# Nanobody substitutions against CutA

The target is the divalent-cation tolerance protein CutA from Thermosporothrix.

Target sequence: MSEYIVVVTTVDSEDVAKAIARKLVEQHLAACVHLFPIQSVYRWEGKQEEDNEWRLEAKTRRELYPRVEKAIVESHPYSCAQVTVLPIVAGKKEYLDWIEAETR

Starting nanobody, numbered sequentially along its chain: QVQLQESGGGLVQAGGSLRLSCAASGRTFSSYNMGWFRQAPGKEREFVAAVVATAGIAYYADSVKGRFTISRDNAKNTVFLQMNSLKPEDTAVYYCAGRERARGLGRSENYQYWGKGTQVTVSS

Computed backbone of the complex, before any changes:
Amino acid sequence: MSEYIVVVTTVDSEDVAKAIARKLVEQHLAACVHLFPIQSVYRWEGKQEEDNEWRLEAKTRRELYPRVEKAIVESHPYSCAQVTVLPIVAGKKEYLDWIEAETR
Amino acid sequence: QVQLQESGGGLVQAGGSLRLSCAASGRTFSSYNMGWFRQAPGKEREFVAAVVATAGIAYYADSVKGRFTISRDNAKNTVFLQMNSLKPEDTAVYYCAGRERARGLGRSENYQYWGKGTQVTVSS
């Protein structure tokens, strides 16, 4: 598994998404969080749902994942929030060094 | 299982402020997402603000952003709505609502527990 990761979560409010992103950066749990709107289709409580959501992509170190997960879950409105990891399989050295320098 | 009671409504002039309170009784309040909704005569109930369980992160309807602040005190099982810079169009019955953590915080049909409401009237 890569030393550097993207932690993904989604939420149905821009304000909550921004608050989560700011928390992660302020606490040095992520170097950067990308935010963008998405449309989601999924099943929930016996129904097919369609929602506008916000996807967060937090760039951080693999070793911080347990703390990142906890911070997201504590702040998240959902009972079953997505908190998933995508590996950064390669990256420019200066960028990866920056992730290392901005997280702790 | 949870009972909600609003207070703090009343008559206020435009530009004024009011603070609504919502007392919760029953099971663990801290696990509930809490929200405020309002309903003017002849209109559908609309979302005002919500505060997430545990961490207290909040979000707002566009019509009230910058003027209203939702907060919670888990030790006192109470949710507040501070309403500043009130306008006549804020006149409505305000309802406190709760649900265990779930999607759709701005959708009234997703809330399981409701208060009886408190009247807010903003005169010009």
């Amino acid at each position: 598994m890569s030393e550097y990761i993207v932690v993904v979560t989604t939420v149905d409010s821009e304000d909550v998404a921004k608050a989560i992103a700011r928390k992660l950066v302020e606490q040095h749990l992520a170097a950067c969080v990308h935010l963008f709107p998405i449309q989601s289709v999924y099943r929930w409580e016996g129904k097919q749902e369609e929602d506008n959501e916000w996807r967060l992509e937090a760039k951080t170190r693999r070793e911080l994942y347990p703390r990142v997960e906890k911070a997201i879950v504590e702040s998240h409105p959902y009972s079953c929030a997505q908190v998933t990891v995508l590996p950064i399989v390669a990256g420019k050295k200066e960028y990866l060094d920056w992730i290392e320098a901005e997280t702790r | 299982q949870v009972q909600l009671q609003e207070s703090g409504g009343g008559l206020v002039q435009a530009g004024g402020s009011l603070r609504l309170s919502c007392a919760a009784s029953g099971r663990t309040f801290s696990s509930y997402n809490m929200g405020w909704f309002r309903q003017a005569p002849g209109k559908e109930r609309e979302f005002v603000a919500a505060v997430v369980a545990t961490a207290g992160i909040a979000y707002y309807a566009d019509s009230v952003k910058g003027r209203f602040t939702i907060s919670r005190d888990n030790a006192k099982n109470t949710v507040f709505l501070q309403m500043n810079s009130l306008k006549p169009e804020d006149t409505a019955v305000y309802y406190c609502a709760g649900r265990e953590r779930a999607r759709g915080l701005g959708r009234s049909e997703n809330y399981q527990y409701w208060g009886k409401g408190t009247q807010v009237t903003v005169s010009s």

Nothing here is measured: every structure and every effect on binding is a model's prediction.

## Round 1: T54N, R99D, A102G

What follows from T54N in the nanobody's CDR2, with R99D and A102G in CDR3? Predicted affinity falls sharply. In the parent, Thr54 grazes target Glu74, Arg99 forms a salt bridge with Glu45, and Ala102 hydrogen-bonds to Pro77, backbone to backbone. The variant cannot be placed reliably. Reversing a charge engaged with Glu45 may be costly, but that substitution is not isolated.

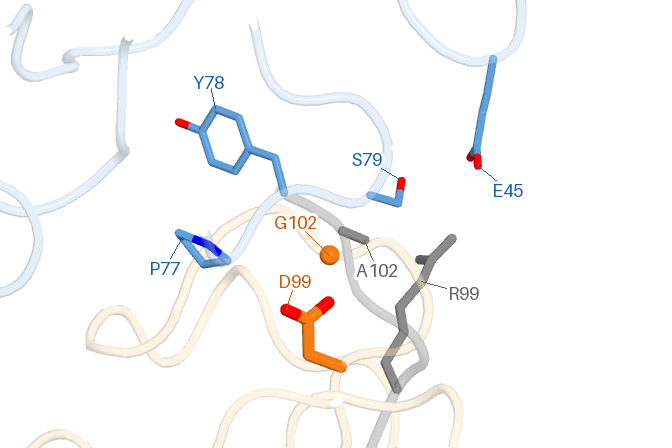
A102G and R99D near target Glu45 and Pro77, with old side chains gray, new ones orange and target residues blue. Only one of the repeated predictions is pictured each time, with dashes for its possible hydrogen bonds; a bond that most other predictions lack is treated as absent in the text.

## Round 2: N33K, R103I

How does N33K in CDR1 fare alongside R103I? The pair is predicted to destabilize the complex severely. The parent's Asn33 hydrogen-bonds to the backbone of target Pro77, while Arg103 lies against Tyr42, Trp44 and Tyr78 and pairs with Glu53. No dependable pose emerges. Isoleucine lacks arginine's reach and charge, and lysine may be too long to replace asparagine.

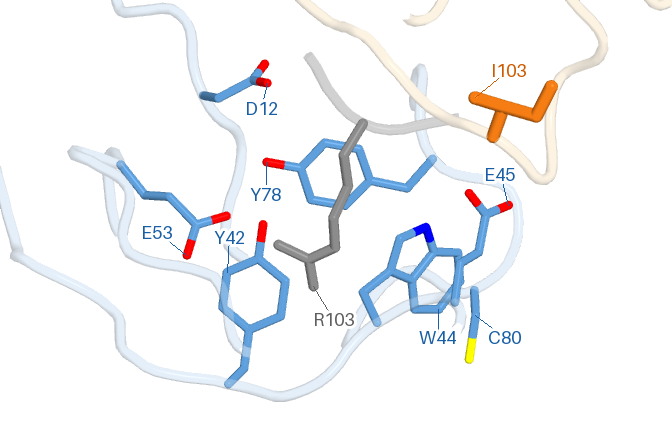
R103I, laid onto the parent's pose, near target Tyr42, Trp44 and Glu53.

## Round 3: N33Q, A102G, G104S

What do N33Q, A102G and G104S do together? They bring a large predicted loss, with no trustworthy pose. All the replaced residues make hydrogen bonds involving backbone: Asn33 and Ala102 to target Pro77, and Gly104 to Asp12. Such bonds need precise geometry, which a longer amide or altered loop flexibility could disturb.

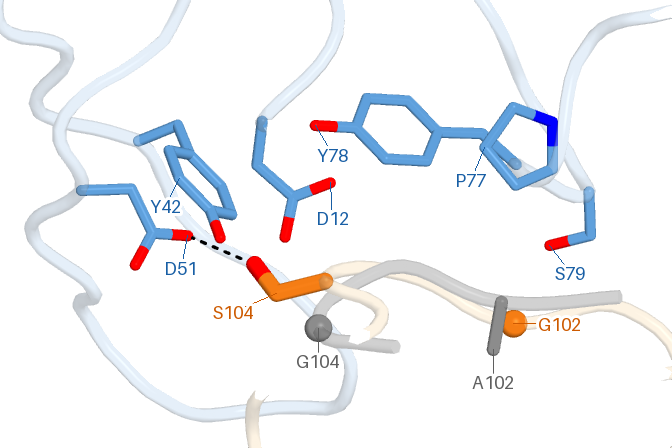
A102G and G104S near target Asp12 and Pro77.

## Round 4: R101S, R103N, L105F

Does CDR3 accept R101S, R103N and L105F? By the model, this variant is far less likely to bind, and its placement is uncertain. The parent's Arg101 hydrogen-bonds to the backbone of target Val73 and His76 and touches Ser79, while Leu105 rests on Pro77. Removing both Arg101 and Arg103 plausibly weakens attraction to this acidic surface.

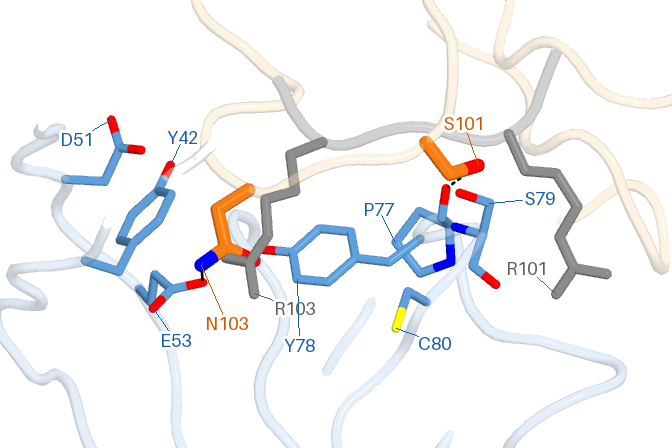
R101S and R103N near target Tyr42, Glu53 and Ser79.

## Round 5: R101W, R103K

What about R101W with R103K? Predicted binding is greatly reduced, and the model settles on no clear pose. Tryptophan puts a rigid ring where Arg101 reaches the target's backbone. Lysine keeps Arg103's charge but lacks its flat guanidinium group, which may suit the target's aromatic patch.

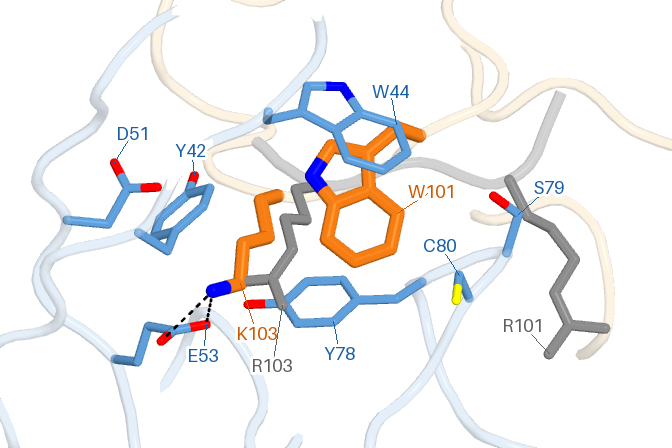
R101W and R103K near target Tyr42, Trp44 and Tyr78.

## Round 6: N33K, I57L, L105Y

How do N33K, I57L and L105Y affect the complex? Predicted affinity drops steeply. The parent's Ile57, in CDR2, sits against target Val16, Ala19 and Ser75, all in helices. Leucine is similarly hydrophobic, but the other substitutions enlarge residues that meet target Pro77. Without a credible pose, crowding there remains a guess.

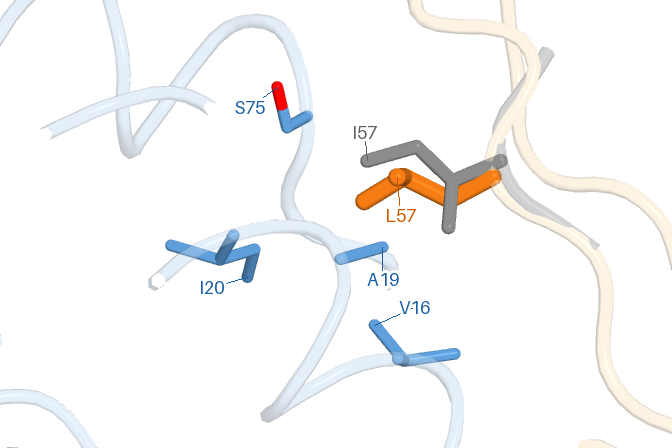
I57L, laid onto the parent's pose, near target Val16, Ala19 and Ser75.

## Round 7: R101K, R103K, R107I

What happens with R101K, R103K and R107I in CDR3? The result is a heavy predicted loss and an unresolved pose. The lysines preserve charge, though with different hydrogen-bonding geometry. Isoleucine cannot reproduce the salt bridge from Arg107 to target Asp51, which may contribute.

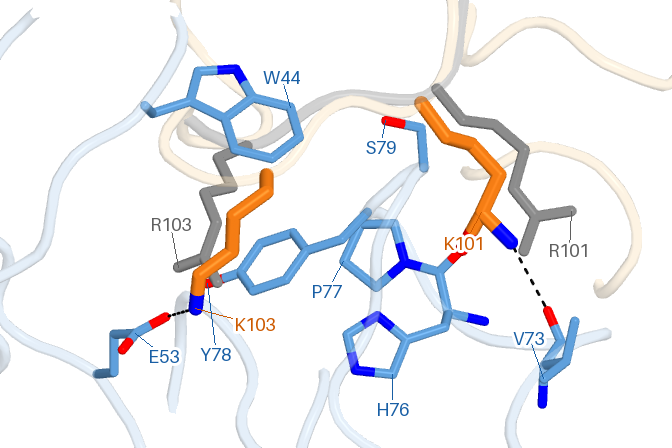
R101K and R103K near target Trp44, Glu53 and His76.

## Round 8: A55F, R101K, G104T

How does the nanobody respond to A55F, R101K and G104T? It is much less likely to bind, by the model, which cannot position it with confidence. The parent's Ala55, in CDR2, nestles against target Ser75, and Gly104 bonds to Asp12 through its backbone. Both sites may lack room for larger residues.

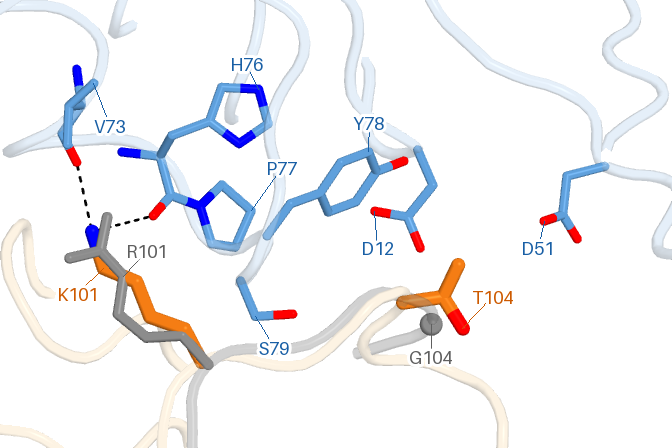
R101K and G104T near target Asp12, His76 and Pro77.

## Round 9: A55P, Y59D, A102L

What comes of A55P and Y59D in CDR2, plus A102L? They are predicted to destabilize the complex strongly, leaving no reliable pose. The parent's Tyr59 covers target Ser13, Asp15 and Val16, so aspartate could bring like charges together. Proline's constrained backbone, or leucine's bulk beside target Pro77, could also be responsible.

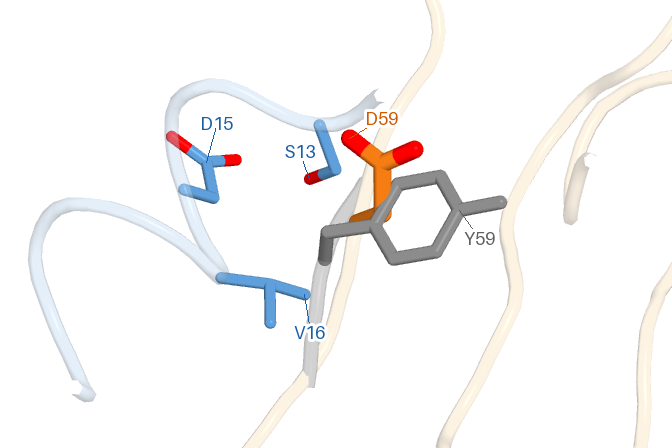
Y59D near target Ser13, Asp15 and Val16.

## Round 10: Y59S, G106A, Q112E

What is the effect of Y59S with G106A and Q112E in CDR3? Predicted binding is improved, and this variant becomes the parent. Ser59 trades the tyrosine's packing for a hydrogen bond to target Ser13, and the backbone of neighboring Tyr60 now bonds to Asp15. A small, neutral side chain may allow a closer approach.

Nanobody positions 106 and 112 make no lasting contact before or after, though indirect effects are possible. Arg101 gains packing on target Pro77 but loses its bond to Val73. Arg103 leaves Trp44, and Arg99 loses its salt bridge with Glu45.

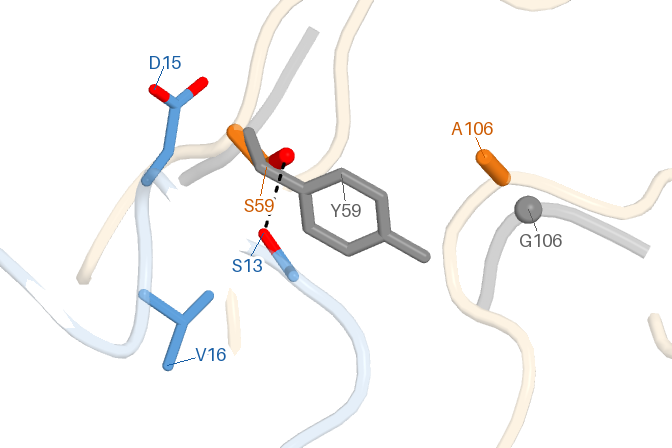
Y59S and G106A, with target Ser13, Asp15 and Val16.

## Round 11: I57E, L105Y

Do I57E and L105Y alter the picture? Predicted binding is essentially unchanged, so the parent stays. Glu57 keeps the isoleucine's packing, probably through its methylene groups, and adds a hydrogen bond to target Ser75. Tyr105 lies on target Asp12 and Ser13 instead of Pro77, and Arg103 loses a hydrogen bond to Tyr78. Gains and losses may cancel.

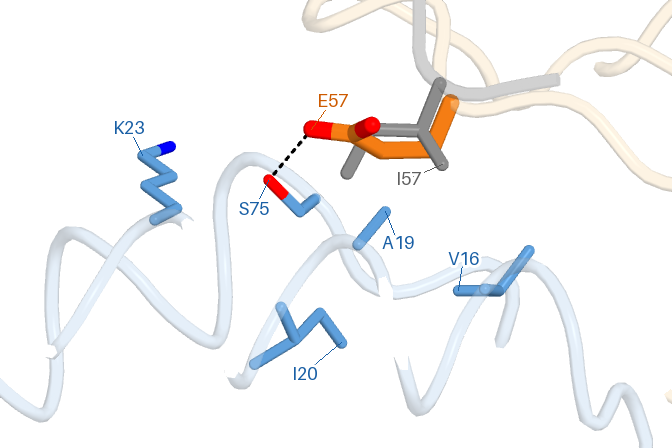
I57E near target Val16, Ala19 and Ser75.

## Round 12: T54I, R103Y

Where do T54I and R103Y lead? Predicted affinity falls, and neither is kept. Ile54 gives up the faint touch on target Glu74. In this parent, Arg103 packs and hydrogen-bonds with target Tyr42 and Tyr78 and forms salt bridges with Asp51 and Glu53. Tyr103 instead packs and hydrogen-bonds with Trp44 and Glu45.

The loop's bonding shifts too: Ala102 and Gly104 lose their backbone bonds, while Leu105 and Ala106 gain bonds to target Asp12 and Arg101 regains Val73. Losing a positive charge among acidic residues may outweigh these additions.

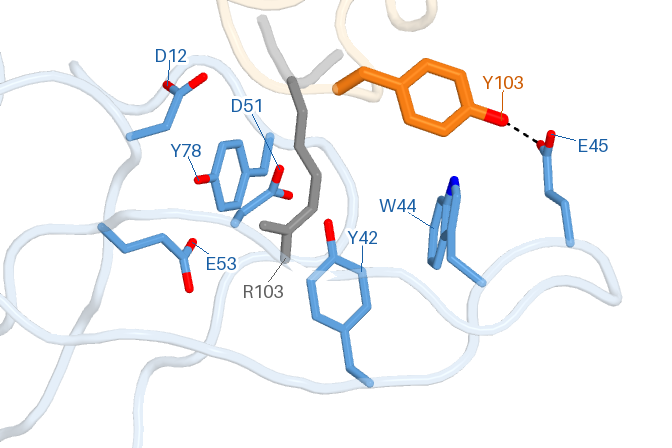
R103Y near target Tyr42, Trp44, Glu45, Asp51 and Glu53.

## Round 13: T54N, R99D

How do T54N and R99D fare on the current parent? They give a predicted gain and are carried forward. Neither new residue holds a steady target contact. Ala102 switches its backbone partner from target Pro77 to Ser79, Arg103 returns to Trp44, and Leu105 bonds to Asp12, while Arg101 loses its packing.

Both substitutions appeared in round 1. Here A102G is absent and Arg99 has already left target Glu45, so reversing its charge may cost less. The benefit seems indirect, perhaps through a repositioned CDR3.

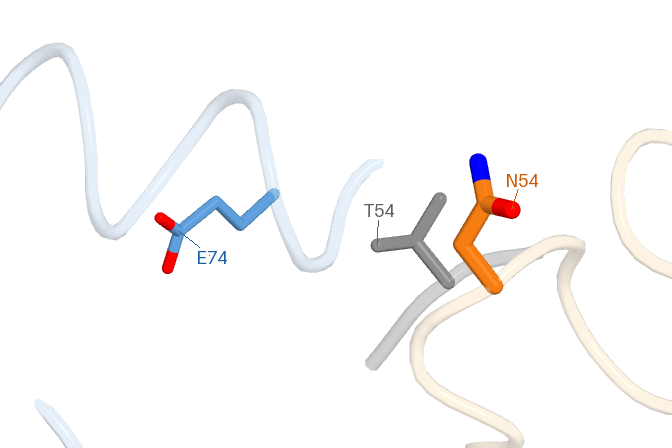
T54N near target Glu74.

## Round 14: I57V, R101K, A102G

What do I57V, R101K and A102G bring? The set is predicted to stabilize the complex and makes the new parent. Val57 keeps target Val16 and Ala19 but, like Ala55, no longer packs on Ser75. Lys101 bonds through its backbone to Ser79, where Arg101 had no steady contact, and Gly102 preserves the alanine's bond to that residue. Arg103 loses target Tyr42 and Glu53.

Glycine's flexibility may help the loop fit against Ser79. R101K and A102G each appeared in earlier predicted losses, so their context evidently matters.

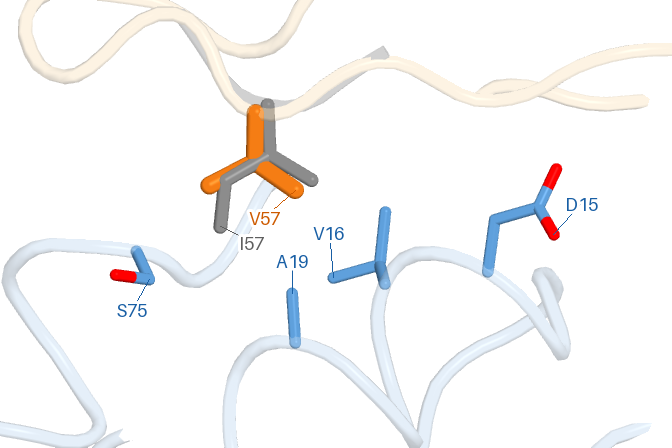
I57V near target Val16, Ala19 and Ser75.

## Round 15: A58L, K101S, G104H

What happens when A58L in CDR2 joins K101S and G104H? Predicted binding is sharply reduced, and the parent stands. Leu58 only brushes target Asp15, as alanine does, and Ser101 keeps the backbone bond to Ser79. Where Gly104 skims target Asp12 and Tyr78, His104 packs against both, along with Tyr42, Asp51 and Glu53, and hydrogen-bonds to Asp51, Glu53 and Tyr78.

These richer contacts do not explain the loss. Loop strain, burial of acidic groups or removal of the lysine's charge might.

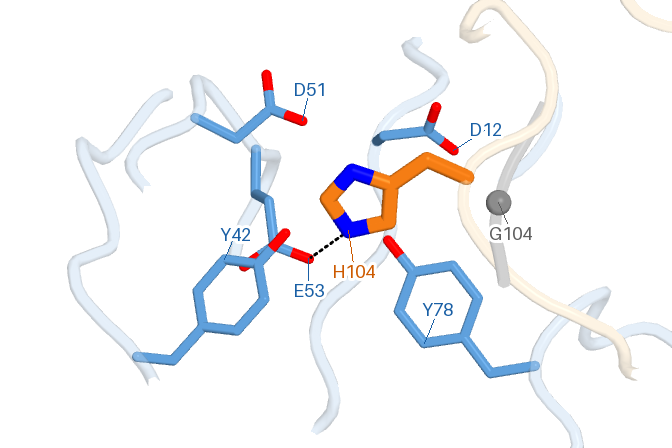
G104H near target Asp12, Tyr42, Asp51, Glu53 and Tyr78.

## Round 16: N33G, V52M, R103V

How do N33G, V52M in CDR2, and R103V play out? The model predicts a large loss with no convincing pose, so none is kept. The parent's Asn33 and Val52 both press on target Pro77, and Arg103 lies on Trp44. Glycine removes Asn33's hydrogen-bonding side chain, methionine may crowd the proline, and valine may fall short of the tryptophan.

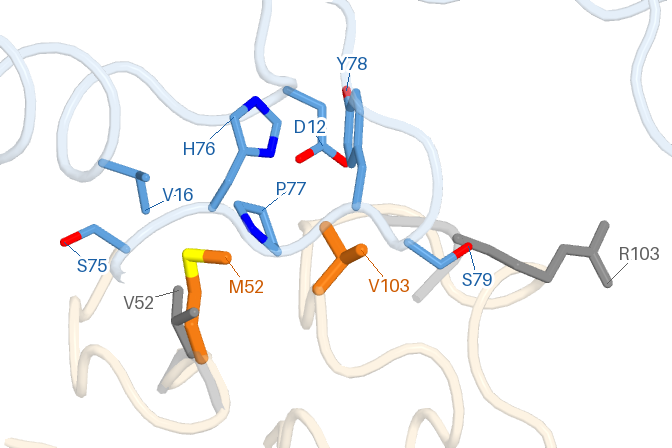
R103V and V52M, laid onto the parent's pose, with target Pro77 and Tyr78.

## The resulting nanobody

The best design comes from round 14 and carries T54N, I57V, Y59S, R99D, R101K, A102G, G106A and Q112E. Its predicted binding is far better than the starting design's, with moderate confidence in the interface.

Final sequence: QVQLQESGGGLVQAGGSLRLSCAASGRTFSSYNMGWFRQAPGKEREFVAAVVANAGVASYADSVKGRFTISRDNAKNTVFLQMNSLKPEDTAVYYCAGDEKGRGLARSENYEYWGKGTQVTVSS

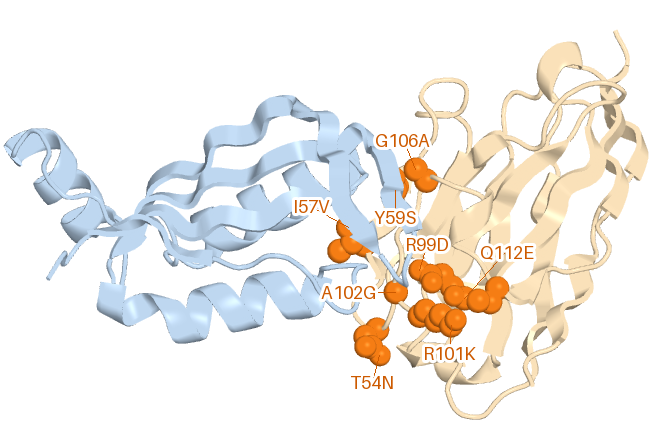
The final complex, with the target pale blue, the nanobody pale orange and changed side chains as orange spheres.

## What CutA wants from a binder

The predictions favor a close fit around the target's Pro77 loop. Nanobody Asn33 supplies a short hydrogen-bonding side chain, Val52 and Leu105 supply aliphatic packing, and Lys101 and Gly102 offer backbone to target Ser79. The backbones of Leu105 and Ala106 hold target Asp12.

At the helix carrying target Val16 and Ala19, the model favors a side chain at nanobody position 57 that can pack, such as valine. Beside it, small, neutral Ser59 bonds to target Ser13, while Tyr60's backbone and Lys65's charge engage Asp15. On the target's strands, long basic side chains are favored, with Arg103 against Trp44 and Arg107 pairing with Glu49 and Asp51.

The predictions argue against replacing nanobody Asn33, Arg103 or Gly104, since every variant doing so fares worse, although none changes one of them alone. They also discourage adding bulk just to gain contacts, or dismissing a substitution after one combination on one parent.